Minibinder design against dual specificity protein phosphatase 23

The starting design is a helical minibinder of 77 residues. It lays its third and fourth helices against a surface made mostly of loops on dual specificity protein phosphatase 23 from sharks (Selachii). All structures and binding effects described here are predictions from a model, not experimental results.

Target sequence: MTSRCALNRCGELKMASAPHNFSWIEPNKLAGMAMPRLPAHYQYLFDNGIQNLVTLCERKPPYHDTCPGVKIHHIKINDFCSPSFEQIKRFLAIVDEANAKGEGVGVHCLHGLGRTGTMLACYLVKSKKMAGVDAIAEIRRIRHGSIETSGQEKTIIQFHHHIK

Starting binder sequence: GLVAEIRRLAADPNSTDAEFDKLLVEFKRLAEEGPEADSKLRAVVKILDKASENPKFRKPKDNFVKAYQEFRLGLQQ

Predicted complex (target, then binder):
């Protein structure tokens, strides 16, 4: 039997609302979003099959401990910086492991654009065998404004070459 | 304002590091005013990041990114 996030701390009716900038890259498998800021954001994640949240922020997001059904994975990347290849590989391993169990994964940074978009593009590079330029274009099509720096763009392209 | 001045310097092939250093002081002053400055400060960094495709602007870009990162860390405490 699967554990569920059922009620808030006070036994009140569950409230769920999508985190800002929420969208699926691959339905039921991987979604991007801005930093969750409310317990209701975590309830939304759980209700939509996201039992794993990867946080790319300098610190864990507020209220992260209010929904035990959503496991937090912290891969710290400073704002306007790029992930290392080891951080990308760790992210992709989390996605692969969760998806193998039928669980979805969410990934977020502050706005859900720069660091988040970079990881999502790297997912497309690996899982869809896309060239880095094509993965960048596809993530930007789905999530307008994604991948905020030239360093982030270069990292995605270099990651593709790294795993060829 | 600060955003407009950064745009001007980033478009000027003759702009100097000293001119950017002057605006960095203003950037840090605005950061001291609190979280309402975030959208303006982030806009400045985005302008400089795009400009830094030209190597002339890499050093100013790095300086402003560092200052912005410090601002963000201060807000998360």
């Amino acid at each position: 039997m699967t554990s569920r996030c059922a009620l808030n701390r006070c036994g009140e009716l569950k409230m769920a609302s999508a985190p800002h900038n929420f969208s699926w890259i691959e339905p039921n498998k991987l979604a991007g979003m801005a930093m969750p800021r409310l317990p209701a954001h975590y309830q939304y994640l759980f209700d939509n099959g996201i039992q794993n949240l990867v946080t790319l922020c300098e610190r864990k997001p507020p209220y992260h401990d209010t929904c035990p059904g959503v496991k937090i994975h912290h891969i710290k990347i400073n704002d306007f910086c790029s992930p290392s290849f080891e951080q990308i590989k760790r992210f992709l391993a989390i996605v692969d492991e969760a998806n193998a169990k039928g669980e979805g994964v969410g990934v977020h940074c502050l706005h859900g654009l720069g660091r988040t978009g970079t990881m999502l593009a790297c997912y497309l590079v690996k899982s869809k065998k896309m060239a880095g330029v094509d993965a960048i274009a596809e993530i930007r099509r789905i999530r307008h404004g994604s991948i905020e720096t030239s360093g982030q763009e270069k990292t995605i392209i270099q990651f593709h070459h790294h795993i060829k | 304002g600060l955003v407009a001045e950064i745009r001007r310097l980033a478009a000027d092939p003759n702009s100097t590091d000293a001119e950017f250093d002057k605006l960095l002081v203003e950037f840090k002053r605005l950061a001291e005013e609190g979280p309402e400055a975030d959208s303006k400060l982030r806009a400045v960094v985005k302008i400089l990041d795009k400009a830094s495709e030209n190597p002339k602007f890499r050093k100013p870009k790095d300086n402003f990114v560092k200052a912005y990162q410090e601002f963000r860390l201060g807000l998360q405490q």

On binder helix 3, R42 forms salt bridges with target D79 and E148 and lies against target F80 and H111. Binder V45 and K46 also meet F80, and K46 pairs with target E148. Binder D49 rests on target T149 and hydrogen bonds to the backbone of target S150. On helix 4, Y68 packs against target F80, Q69 hydrogen bonds to the backbone of target D79, R72 leans on target L110, and L73 touches target E58. Each mutant is made from, and compared with, the best design so far, called the parent.

D49->F, on helix 3, is predicted to be harmless, with no real gain, and the parent stays. The ring keeps the contact with target T149 and reaches target F80, but cannot hydrogen bond to target S150. Binder E53 bonds to S150 instead, while binder Q69 loses its bond to target D79 and other packing loosens. The gains and losses may roughly cancel.

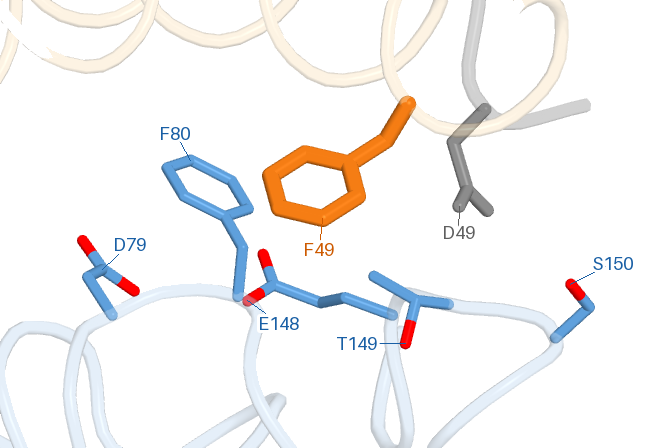
D49->F near target F80, T149 and S150, with the old side chain in gray, the new one in orange and target residues in blue. These views use one predicted model apiece and draw its polar contacts as dashes; only those that persist from model to model count as bonds in the text.

The mutant combining D49->M, V65->I and Q77->E is inferior by the score and is set aside. In the parent, D49 meets target T149 and S150, V65 on helix 4 grazes target F80, and the terminal Q77 brushes target R59. The model cannot place the mutant reliably, so the loss cannot be traced to any one replacement.

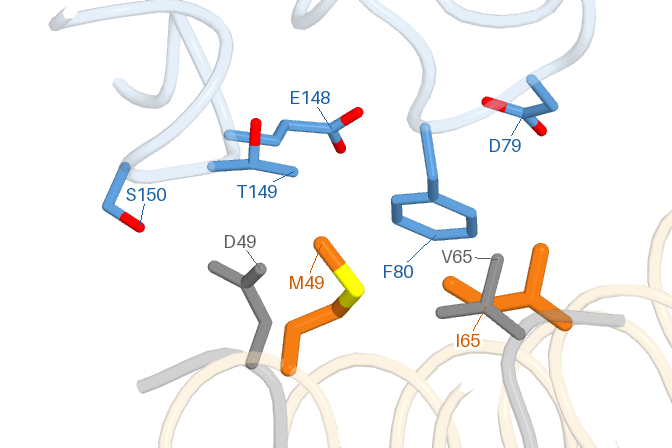
D49->M and V65->I, shown with target D79, F80, T149 and S150.

V65->I alone is predicted to be helpful, and this mutant becomes the parent. Isoleucine is one carbon larger than valine and packs against target F80, where valine only grazed it. Binder Y68 gains contact with target D79, although K46 slips off target F80 and L73 off target E58. A closer hydrophobic fit to the ring is the likely benefit, and the previous mutant's loss probably involved its other replacements.

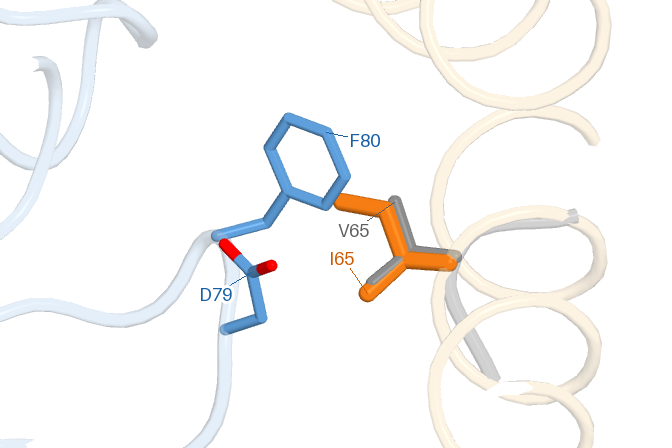
V65->I beside target D79 and F80.

D62->E leaves the score essentially level and is not kept. This helix 4 position has no lasting contact with the target as either residue, and the replacement preserves the negative charge.

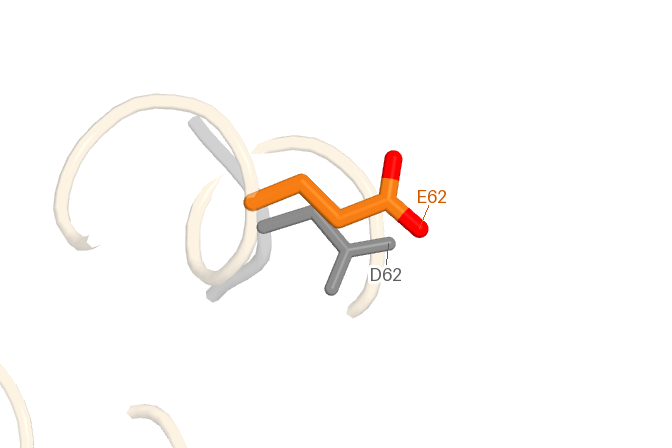
D62->E, with no target residue close enough to draw.

Together, R42->N, I65->F and Q76->P are predicted to be very harmful. The mutant has no dependable bound arrangement and is dropped. Asparagine lacks the charge that paired R42 with target D79 and E148, phenylalanine adds bulk where I65 fitted target F80, and proline removes the tail amide that hydrogen bonded to target R59. Any or all of these could matter.

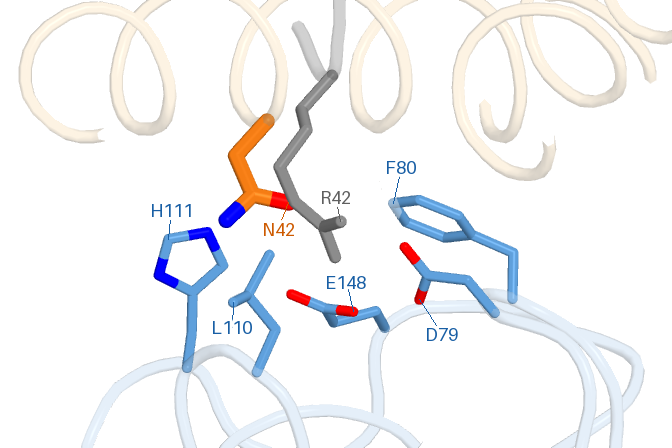
R42->N, shown with target D79, F80, H111 and E148.

V45->A, on helix 3, is inferior to the parent by the score. Alanine still touches target F80, but has less hydrophobic surface to offer it, which plausibly explains the loss. Binder D38 also gives up a hydrogen bond to target H111, and Y68 leaves target D79. New contacts from binder L73 and Q76 to target E58 apparently do not compensate, and valine stays.

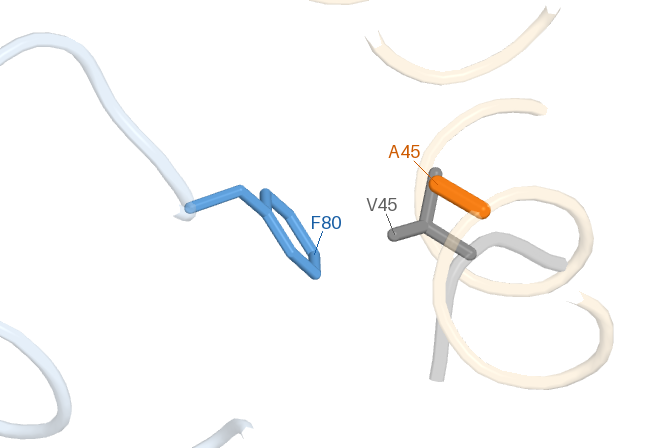
V45->A next to target F80.

For D49->H the prediction is severe harm, so the aspartate remains. Its contacts with target T149 and S150 give way to a complex the model cannot settle on. Ring size alone is an unlikely cause, since phenylalanine was tolerated here in the starting design, and the contacts do not explain the difference.

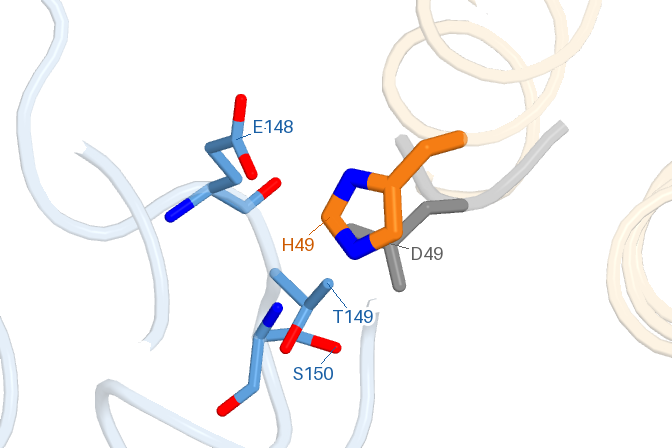
D49->H near target E148, T149 and S150.

R7->E is predicted to be harmless but no improvement, and is not carried forward. It reverses a charge on helix 1, where neither side chain makes steady contact with the target.

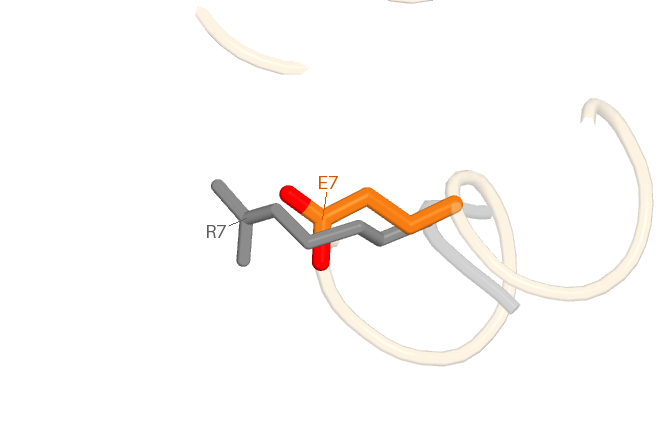
R7->E, which has no target residue near enough to be shown.

By the score, Q69->F is far inferior, and it is discarded. The glutamine on helix 4 hydrogen bonds to the backbone of target D79, whereas the mutant yields no trustworthy placement. A bulky ring with no polar groups probably suits this spot against the target's loop poorly.

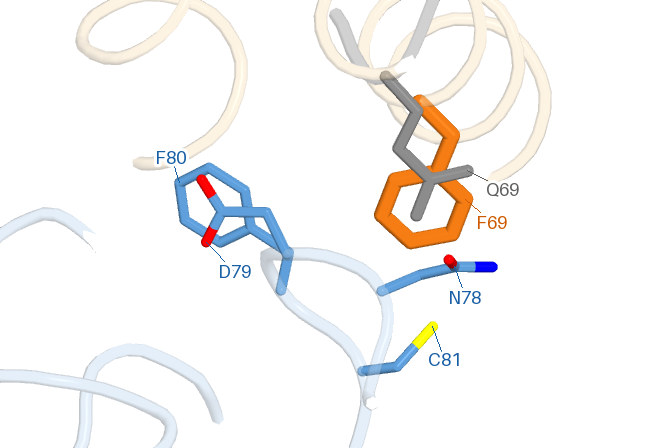
Q69->F beside target N78, D79, F80 and C81.

R42->L is predicted to be very harmful and is also left behind. Arginine on helix 3 both pairs with target D79 and E148 and packs against target F80 and H111. With leucine, the binder's position becomes uncertain. A short, nonpolar side chain presumably leaves the acidic groups without a partner.

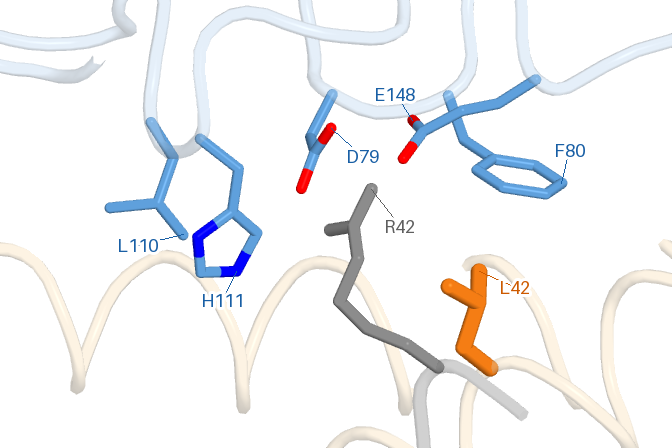
R42->L among target D79, F80, L110, H111 and E148.

With Q69->E, the mutant is far inferior by the score, and glutamine is retained. No reliable complex emerges. Glutamate has nearly the same shape as glutamine, but it cannot donate a hydrogen bond to the backbone of target D79, and it would bring a negative charge close to that acidic residue. Either could contribute.

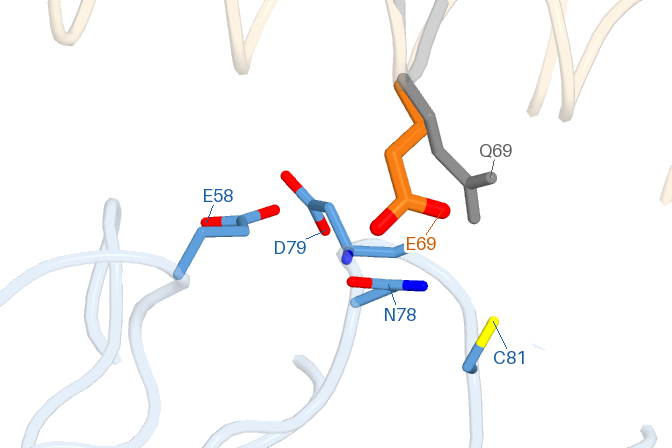
Q69->E laid onto the parent's pose, with target E58, N78, D79 and C81.

Q69->R is predicted to do great harm, and the parent is unchanged. Arginine keeps the hydrogen bond to the backbone of target D79, and the only contact lost is between binder Y68 and that same residue, which hardly explains so large a drop. Taken with the phenylalanine and glutamate mutants, this suggests that the site needs glutamine's size and neutrality as well as its hydrogen bond.

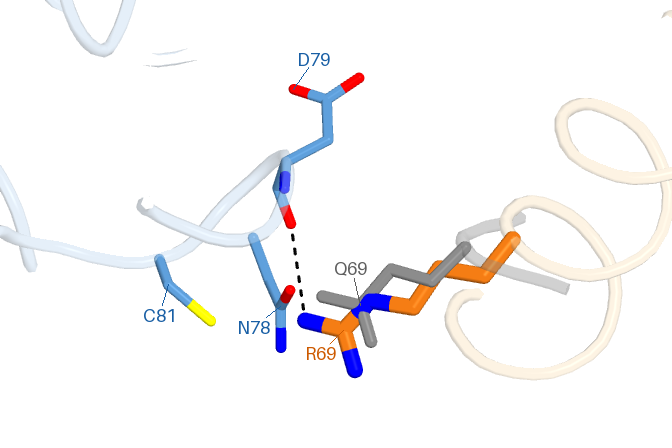
Q69->R beside target N78, D79 and C81.

The mutant carrying A4->E, E19->D and N63->E is superior by the score, and all three replacements pass into the parent. They lie on helices 1, 2 and 4, and none has a stable contact with the target before or after. The added negative charge or an effect on the binder's own fold might be responsible, but the contacts give no explanation and no single replacement can be credited.

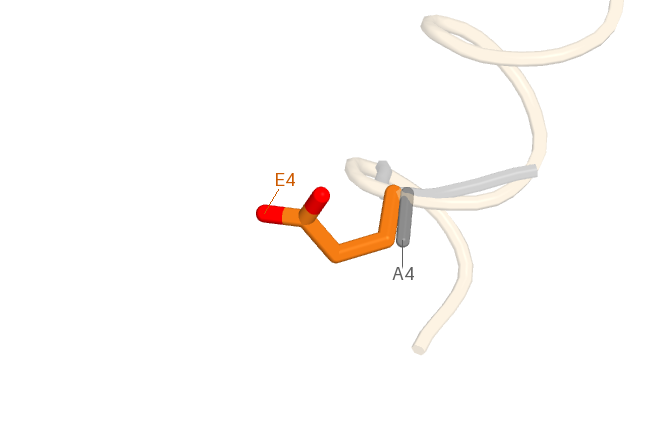
A4->E, with no target residue within drawing distance.

R72->S, on helix 4, is predicted to be very helpful and gives the new parent. Arginine packed against target L110, while serine only lightly touches target E58, D79 and L110. The new contacts come further along the binder: L75 packs on target L110 and makes a backbone hydrogen bond to target R37, and Q76 reaches target M35. Removing a long, charged side chain seems to let the end of the helix and the tail settle against the target.

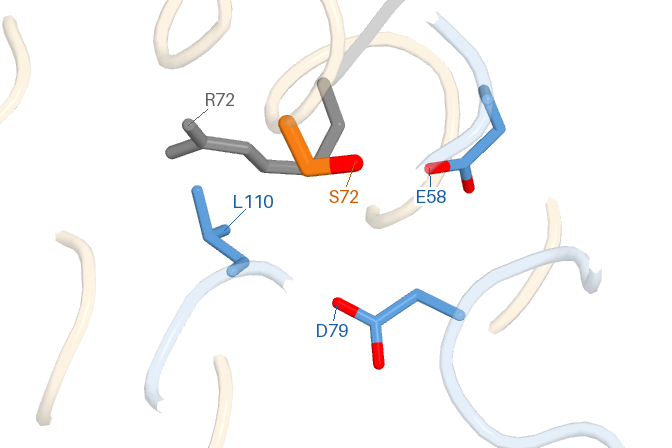
R72->S, shown with target E58, D79 and L110.

Combining R42->V, L73->F and Q76->N gives a mutant that is far inferior by the score and is not kept. Valine touches target F80 but loses arginine's salt bridges and its contact with target H111. In the parent, Q76 packs against target M35, E58 and R59 and hydrogen bonds to the latter two, whereas the shorter asparagine keeps only M35. F73 preserves leucine's contacts and, like binder Q77, adds packing on target R59. The lost polar contacts are likely causes, though their shares cannot be separated.

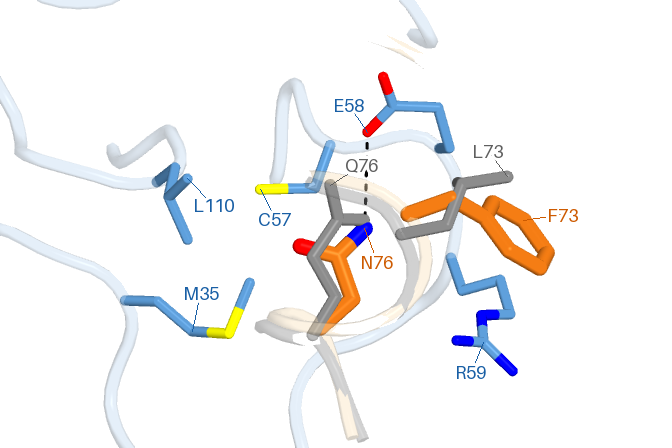
Q76->N and L73->F, shown with target M35, E58, R59 and L110.

L73->F, L75->F and Q76->V are jointly predicted to be very harmful, so the parent stands. F73 lies against target R59 but lacks leucine's packing on target E58 and its backbone bond to R59. F75 comes away from target R37 and L110. V76, whose side chain cannot hydrogen bond, merely skims target M35 and R37. This end of the binder appears to lose most of its hold, with no one replacement identifiable as the cause.

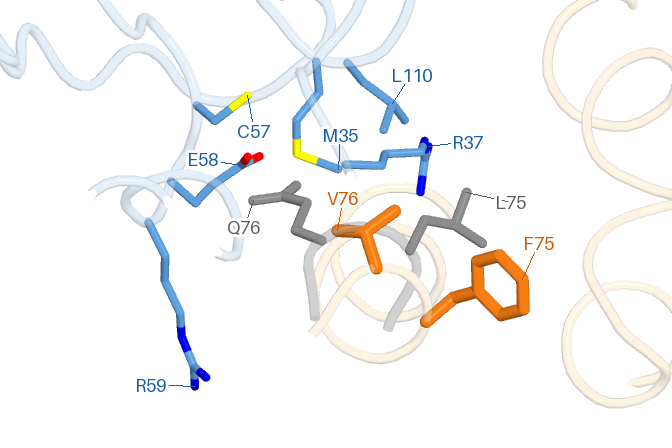
Q76->V and L75->F near target M35, R37, E58, R59 and L110.

The score rates D38->E, on helix 3, inferior, and aspartate stays. Both side chains hydrogen bond to target H111, but in the mutant binder Y68 no longer packs on target D79, nor Q76 on target R59. Making the same bond with a longer side chain may shift the binder enough to loosen contacts elsewhere.

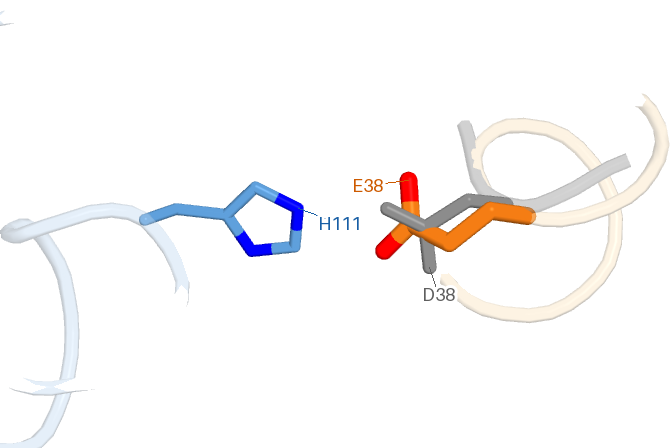
D38->E next to target H111.

R42->Y is predicted to be harmful and is not adopted. Tyrosine packs against target F80, H111 and E148 and hydrogen bonds to E148, but it cannot form arginine's salt bridges, and binder K46 loses its own bridge to E148. Binder Q69 and S72 gain contacts with target D79, and Q76 with target C57. The loss is milder than with leucine, perhaps because tyrosine retains some reach and polarity, though it lacks the positive charge.

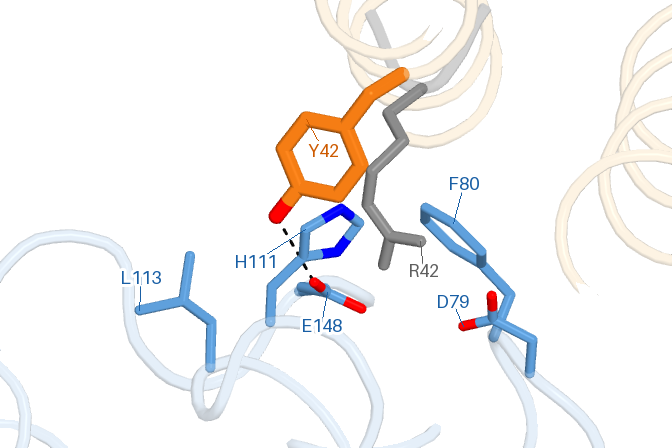
R42->Y among target D79, F80, H111 and E148.

The best design overall is the R72->S mutant, which also carries V65->I, A4->E, E19->D and N63->E. It is far superior to the starting design by the score, and its interface is predicted with confidence.

Final binder sequence: GLVEEIRRLAADPNSTDADFDKLLVEFKRLAEEGPEADSKLRAVVKILDKASENPKFRKPKDEFIKAYQEFSLGLQQ

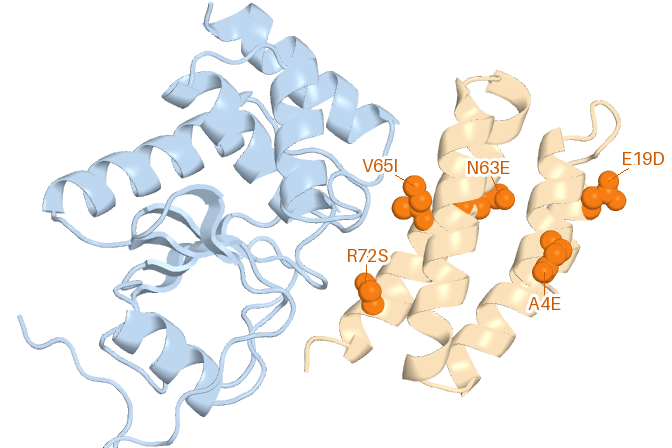
The whole final complex, with the target in pale blue, the binder in pale orange and the side chains that differ from the start as orange spheres.

The predictions favor a binder that surrounds target F80 with hydrophobic side chains and gives polar partners to the residues around it. Binder V45, I65 and Y68 cover the ring, with valine preferred to alanine at 45 and isoleucine to valine at 65. Position 42 does best with arginine, which pairs with target D79 and E148 while lying against F80 and H111, and K46 adds a salt bridge to E148. Position 69 favors a neutral glutamine bonded to the backbone of target D79. Short acidic side chains suit position 38, facing target H111, and position 49, facing target T149 and S150, although phenylalanine is tolerated at 49.

At the end of helix 4, the predictions favor a small serine at 72, which appears to let L73, L75 and Q76 engage target M35, R37, E58, R59 and L110. They argue against arginine at 72, uncharged residues at 42, aromatic or charged residues at 69, histidine at 49 and glutamate at 38. Aromatic residues at 73 and 75 and substitutes for Q76 also fare badly, but are seen only in combination. Away from the interface, the single replacements at 7 and 62 make little predicted difference, while the acidic set at 4, 19 and 63 is favored as a group.